A histidine sits on a loop of the TOBE domain-containing protein from Hydrogenimonas sp., offering a ring that can both hydrogen bond and nestle against a greasy side chain. Beside it, hydrophobic strand residues form a patch edged with charges. Our binder is a helical miniprotein of 65 residues.

The target sequence is: MNRIPATLTRIETFEGVSQLFFDADGTSLTMVGLELPKGAKVGATVTLGIKATHIIPARDIPEEMAISNALPVHIETIEKGHILSVVILRFDEIPLEAIVPADIFESLGLQENEKGYALFQASELSILEILP

The starting binder is: NEEEEFEKKVQVAIRIMGEITGEEEEIKKIVEKLVKELKEKGYSREEILNILDELIVILLILDNQ

Computed backbone of the complex, before any changes:
Amino acid sequence: MNRIPATLTRIETFEGVSQLFFDADGTSLTMVGLELPKGAKVGATVTLGIKATHIIPARDIPEEMAISNALPVHIETIEKGHILSVVILRFDEIPLEAIVPADIFESLGLQENEKGYALFQASELSILEILP
Amino acid sequence: NEEEEFEKKVQVAIRIMGEITGEEEEIKKIVEKLVKELKEKGYSREEILNILDELIVILLILDNQ
Repeated sequence: MNRIPATLTRIETFEGVSQLFFDADGTSLTMVGLELPKGAKVGATVTLGIKATHIIPARDIPEEMAISNALPVHIETIEKGHILSVVILRFDEIPLEAIVPADIFESLGLQENEKGYALFQASELSILEILP
Repeated sequence: NEEEEFEKKVQVAIRIMGEITGEEEEIKKIVEKLVKELKEKGYSREEILNILDELIVILLILDNQ
């Protein structure tokens, strides 16, 4: 589970469904959920979670794709496996892991130390904890 | 060499399974024992990697439940 520190900046609720917005080091992120966690209020400091299998590394943000979240990253390390690779990304000082098909990632031609994006859906982002 | 590449791929498989399950230490013990047993039974490096790939895919399917 990747962990991203952020600040809760906006809450939109309609009939038991909420959309939450966060600032993570200048990047806006969003999630969707059912019930608000205890202590979820605008200004709260949170730890967000995203599974490594739900991160899609990309060279660029697609123009015609409904992508909820995009973190600017550097490719730090590529650990090539047999069918899947572990790609270590860096968002500012935060390491993120993505697990992706080895052949598909290799076809992007992204090398270590290149810039890219970590893409993921709002439904795959969660609050792991709310800090005091 | 081929043995070094094999061992690297086994360690990547352990890391992937550990990330999916949240239990990397236990996964490492299970997988290292499994690989040892498969080698003793005469499975090739490629056959062992194929078995690990299948386990990874099973875990991915369960994780998406």

Every structure and every shift in binding described here comes from computation, and none has been measured.

At the outset, the binder's first helix lies across the target's Leu84, Val86 and Ile99, while its third helix meets the loop bearing that histidine, His82. Each mutant is compared with the baseline, meaning the best design so far.

What happens if we change leucine 49 to valine, in the binder's third helix? The change is expected to hurt. Leu49 rests against the target's His82, and a shorter valine may not reach the ring. The mutant cannot be placed reliably on the target, so that remains a guess.

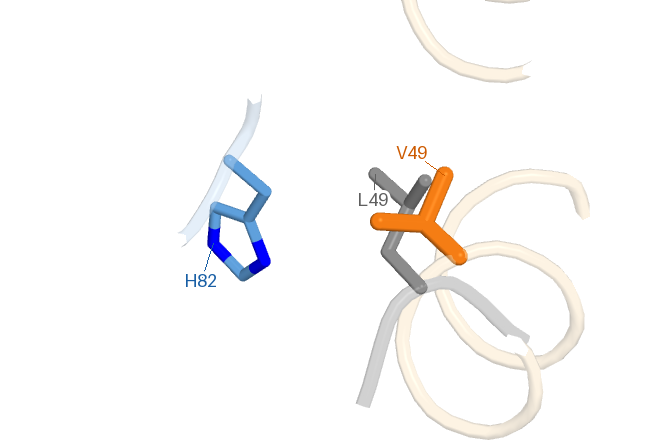
Leucine 49 to valine beside the target's His82, with the old side chain in gray, the new one in orange and target residues in blue. The close-ups each come from a single predicted structure, whose polar contacts are dashed; the text goes by what most predictions agree on, which may be fewer bonds.

How about isoleucine 16 to asparagine in the first helix, with asparagine 64 to tyrosine in the third? This mutant scores far below the baseline. Ile16 normally lies on the target's Leu84, Val86 and Ile99, whereas Asn64 only grazes its His54. A polar amide on that greasy patch is a plausible culprit, but the modelled arrangement is uncertain and the tyrosine could share the blame.

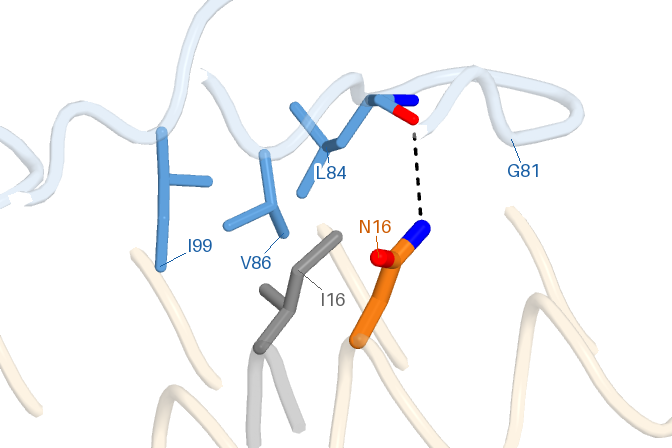
Isoleucine 16 to asparagine, with the target's Leu84, Val86 and Ile99.

What does glutamate 19 to isoleucine do in the first helix? It is predicted to boost binding. Glu19 hydrogen bonds to the backbone of the target's Met1 and touches Ala52 and Ile99, but it also holds a negative charge near the target's Glu97. Isoleucine gives up the hydrogen bond and settles against Val86, Glu97 and Ile99. Removing the repulsion while covering more of the hydrophobic patch probably explains the gain. Ile19 joins the baseline.

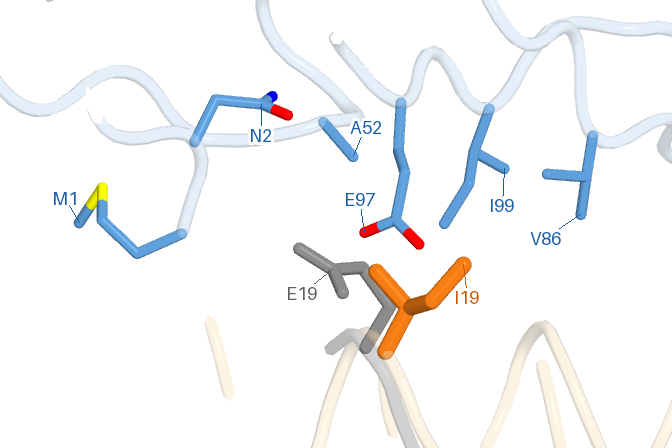
Glutamate 19 to isoleucine, with the target's Met1, Ala52, Val86, Glu97 and Ile99.

Suppose we pair arginine 15 to histidine, in the first helix, with leucine 60 to tyrosine, in the third? Predicted binding diminishes sharply. Arg15 forms salt bridges with the target's Glu79 and Glu97, while the shorter, mostly neutral histidine just touches Val86. Tyr60 leans on the target's Thr53 and Leu84, which leucine only skims. The third helix gains other contacts too, but the binder's Lys9 and Val12 lose some on the target's Lys80 to His82 stretch. Lost charge pairing and a shifted fit could both contribute.

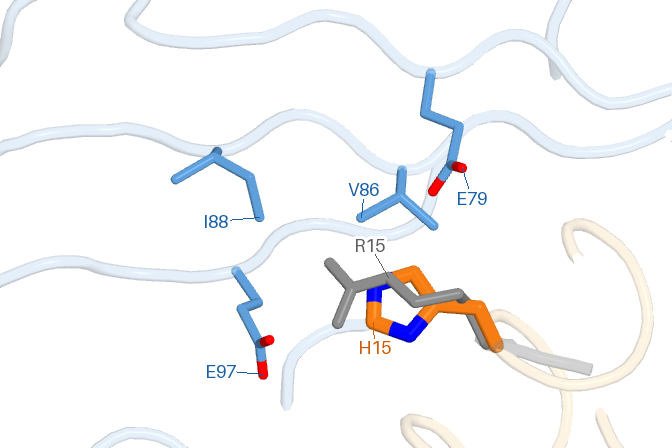
Arginine 15 to histidine, with the target's Glu79, Val86 and Glu97.

Where does valine 12 to glutamate, in the first helix, take us alongside leucine 60 to glutamine? It lands far below the baseline, with no dependable model of the complex. Val12 fits against the target's Glu79, Lys80 and Gly81, where a glutamate might be crowded or repelled by Glu79. Gln60 also makes a lightly touching hydrophobic position polar, and the effects cannot be separated.

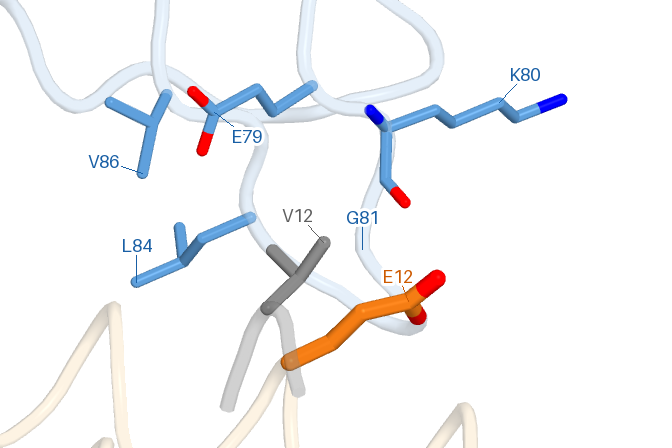
Valine 12 to glutamate, with the target's Glu79, Lys80 and Gly81.

What about glutamate 46 to aspartate and aspartate 53 to methionine, both in the third helix? Together they are expected to hurt. Both original residues hydrogen bond to the target's His82. The shorter Asp46 makes no lasting contact, and Met53 lies against the target's Ile83 and Leu84 instead. The binder's Asn50 picks up a hydrogen bond to His82, apparently too little to compensate.

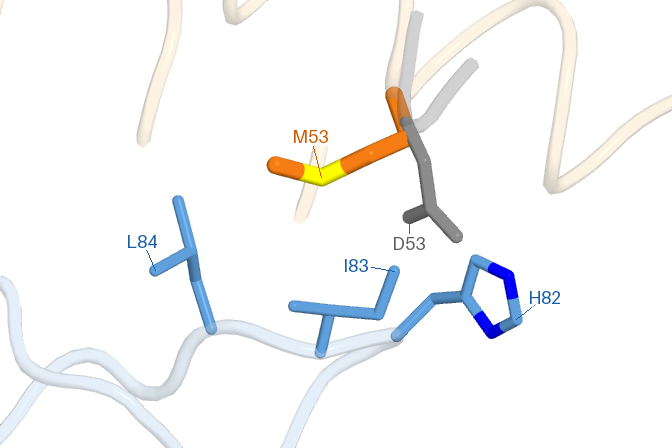
Aspartate 53 to methionine, with the target's His82, Ile83 and Leu84.

How does the binder take isoleucine 20 to serine, in the first helix, plus aspartate 53 to asparagine? The pair is predicted to diminish binding greatly. Ser20 loses isoleucine's light touch on the target's Ile99, and Asn53 stays against His82 and Ile83 without the hydrogen bond. The binder's Leu60 moves onto the target's Thr53, but its Ile16 leaves Ile99 and its Asp63 loses a salt bridge to the target's Lys51. The interface seems to loosen well beyond the changed positions.

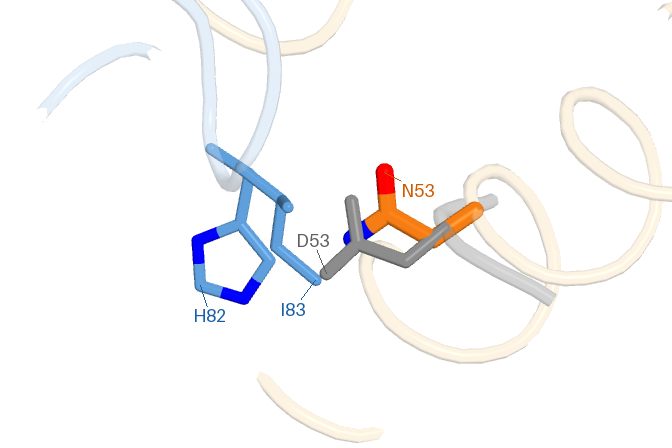
Aspartate 53 to asparagine, with the target's His82 and Ile83.

And aspartate 53 to glutamate by itself? This mutant scores below the baseline. Glu53 still touches the target's His82 and Ile83, but its hydrogen bond to His82 is gone, and the binder's Asn50 forms one instead. Since the charge is unchanged, aspartate's shorter reach is probably what suits the histidine.

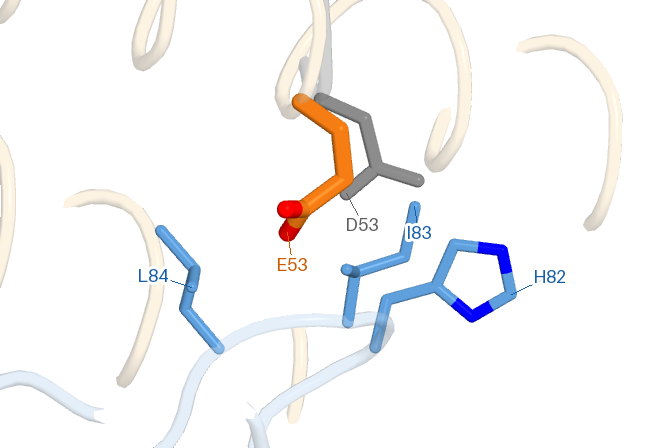
Aspartate 53 to glutamate, with the target's His82 and Ile83.

What comes of isoleucine 19 to tyrosine? A large drop in binding is predicted. Tyrosine hydrogen bonds to the backbone of the target's Met1 and Ala52 and keeps touching Ile99, but it abandons Val86 and Glu97. It leans toward the same corner as the original glutamate, which suggests that backbone bonds there are worth less than a compact hydrophobic fit by Val86.

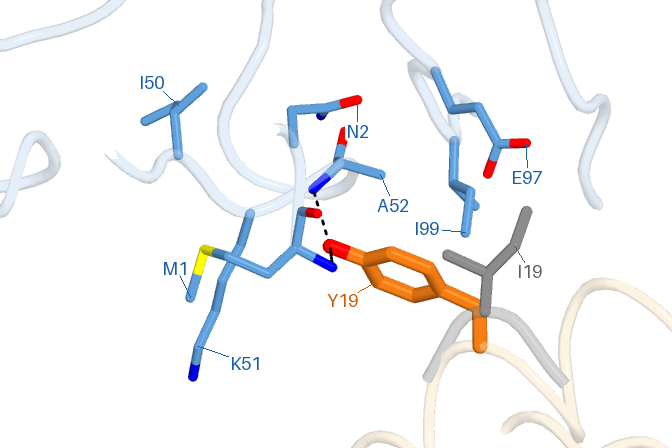
Isoleucine 19 to tyrosine, with the target's Met1, Ala52, Glu97 and Ile99.

How do the neighbors arginine 15 to leucine and isoleucine 16 to threonine fare? They are expected to hurt. Leu15 touches the target's Glu79 and Val86 but cannot form salt bridges. The smaller, more polar Thr16 keeps Ile99 and lets go of Leu84 and Val86. Either loss could account for the result, even though the binder's Ile20 draws closer to Ile99.

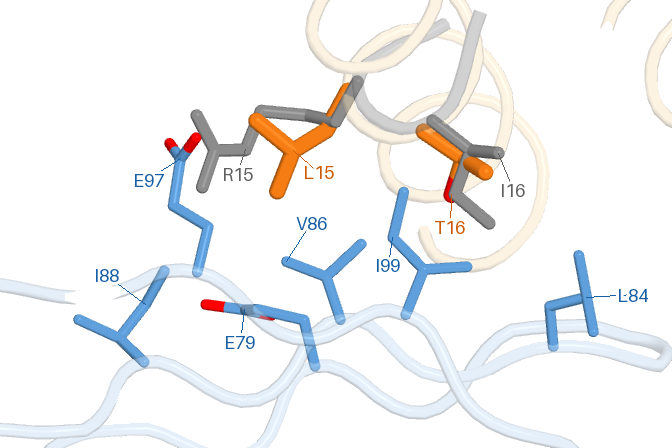
Arginine 15 to leucine and isoleucine 16 to threonine, with the target's Glu79, Leu84, Val86, Glu97 and Ile99.

What if isoleucine 19 to valine comes with asparagine 50 to tyrosine, in the third helix? The combination falls far below the baseline. Val19, a carbon smaller, retains the target's Ile99 but no longer reaches Val86 or Glu97. Tyr50 presses against the target's His82, which asparagine only brushes. An underfilled position 19 would fit the earlier results, though the new ring may also carry a cost.

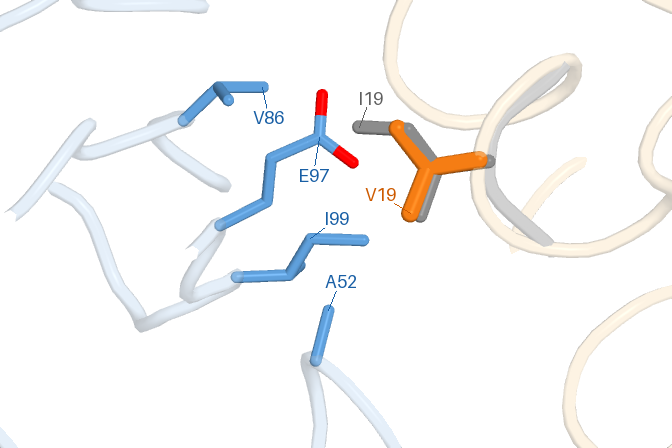
Isoleucine 19 to valine, with the target's Val86, Glu97 and Ile99.

What follows from lysine 9 to glutamine and isoleucine 16 to methionine, both in the first helix? Binding is predicted to diminish steeply. Gln9 trades contact with the target's His82 for a hydrogen bond to the Lys80 backbone. Met16 keeps isoleucine's partners and adds the target's Ser85, and the binder's Ile20 closes on Ile99. However, the binder's Val12 slips off Lys80 and Gly81, and its Arg15 loses the Glu97 salt bridge. The new contacts may come at the expense of how the helix sits.

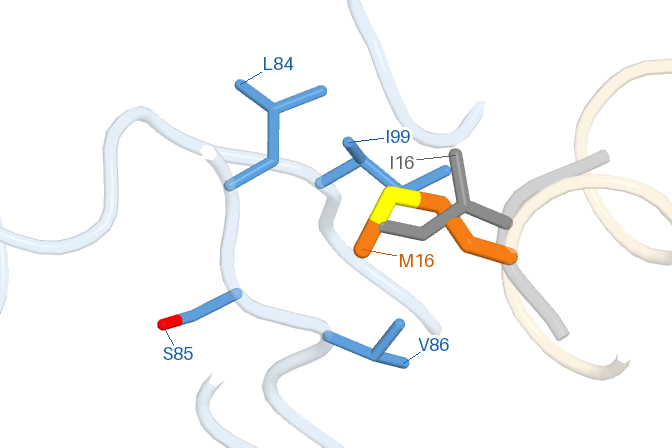
Isoleucine 16 to methionine, with the target's Leu84, Ser85, Val86 and Ile99.

How about isoleucine 20 to glutamine, with isoleucine 56 to leucine in the third helix? This pair is expected to hurt. Gln20 meets the target's Ile99 and Leu56 meets its Leu84, each more fully than the isoleucine it replaces. The contacts do not explain the decline, although a polar amide may be a poor partner for Ile99.

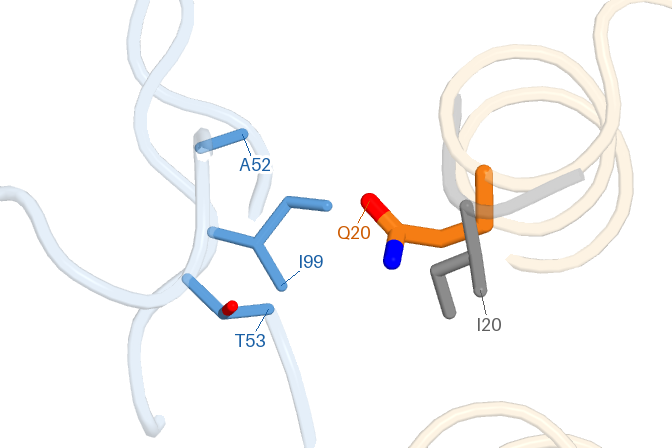
Isoleucine 20 to glutamine, with the target's Ala52, Thr53 and Ile99.

What do lysine 8 to arginine, in the first helix, and leucine 60 to isoleucine do together? The mutant scores above the baseline. Lys8 has no consistent partner, whereas arginine's longer side chain hydrogen bonds to the backbone of the target's Lys80. Ile60 sits against the target's Thr53, which leucine merely skims. The binder's Ile20 and Asp63 also close in on Ile99 and Lys51, and its Asn64 hydrogen bonds to the target's His54. Both ends of the interface appear to tighten, though neither change can claim the credit alone. Both carry forward.

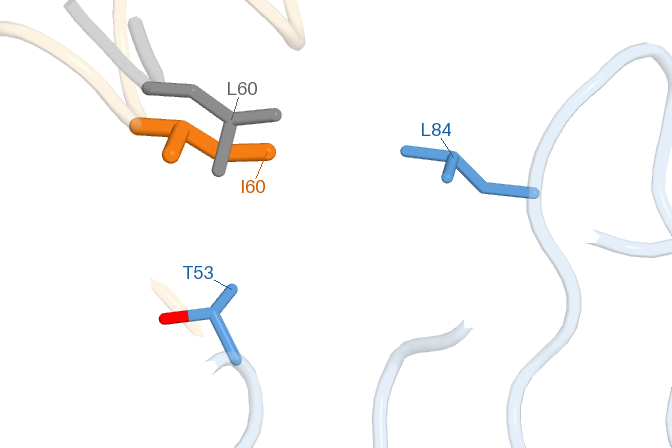
Leucine 60 to isoleucine, with the target's Thr53 and Leu84.

What happens with valine 12 to lysine and aspartate 53 to methionine? They are expected to hurt badly, and the binder's placement becomes uncertain. Val12 had fitted against the target's Glu79, Lys80 and Gly81, and Asp53 had bonded to His82. Mutants with either charge at position 12 have now done poorly, hinting that space is tight there, but each carries a second change.

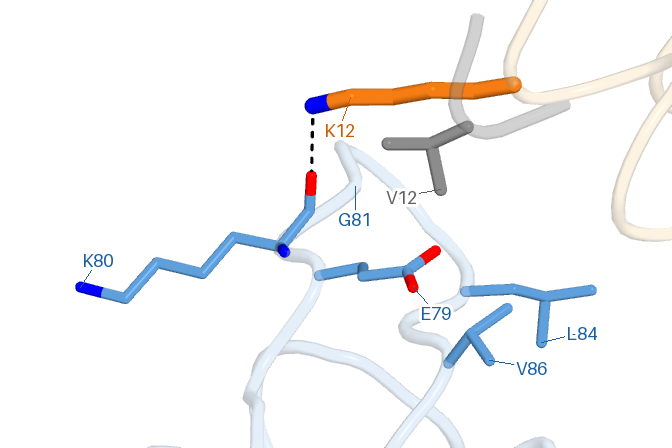
Valine 12 to lysine, with the target's Glu79, Lys80 and Gly81.

And lysine 9 to leucine with asparagine 64 to aspartate? These are predicted to boost binding. In this baseline Lys9 touches only the target's His82, while leucine covers Gly81 as well. Asp64 keeps the hydrogen bond to the target's His54 and adds a salt bridge to Lys51. Closer hydrophobic contact and a complementary charge are both plausible contributors, and both changes stay.

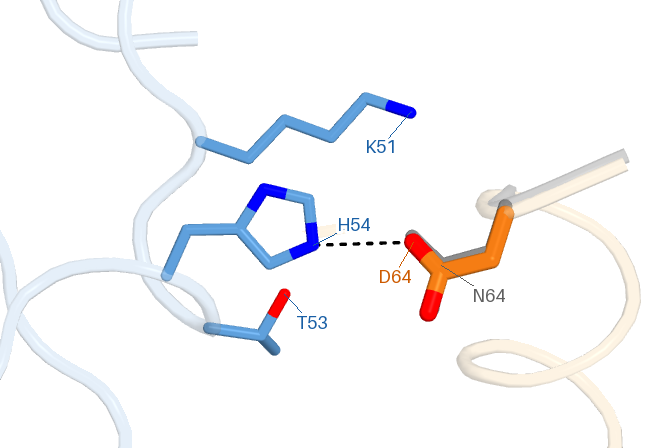
Asparagine 64 to aspartate, with the target's Lys51 and His54.

That mutant is the best design overall, carrying Arg8, Leu9, Ile19, Ile60 and Asp64. It scores far above the starting binder, and its interface is predicted with confidence.

The final sequence is: NEEEEFERLVQVAIRIMGIITGEEEEIKKIVEKLVKELKEKGYSREEILNILDELIVILIILDDQ

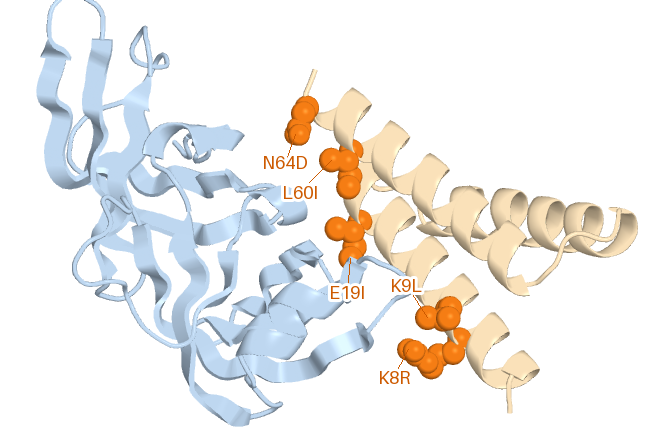
The final complex, with the target in pale blue, the binder in pale orange and side chains that differ from the start as orange spheres.

So what does this target want? Over its Leu84, Val86 and Ile99 patch, the predictions favor isoleucines at binder positions 16, 19 and 20. Position 19 is the clearest case, where isoleucine beats both glutamate and tyrosine. Around the target's His82, they favor Leu9 and Leu49 for hydrophobic contact, with Glu46 and the short Asp53 for hydrogen bonds. The compact Val12 suits the target's Lys80 and Gly81.

At the edges, the predictions favor the binder's Arg15 facing Glu79, Arg8 reaching the Lys80 backbone, Ile60 against Thr53, and Asp63 and Asp64 near Lys51, although much of that evidence comes from paired changes. They argue against an acid near the target's Glu97, polar side chains on the hydrophobic patch, a long charged residue at binder position 12, and extra contacts that displace the ones already holding the helices in place.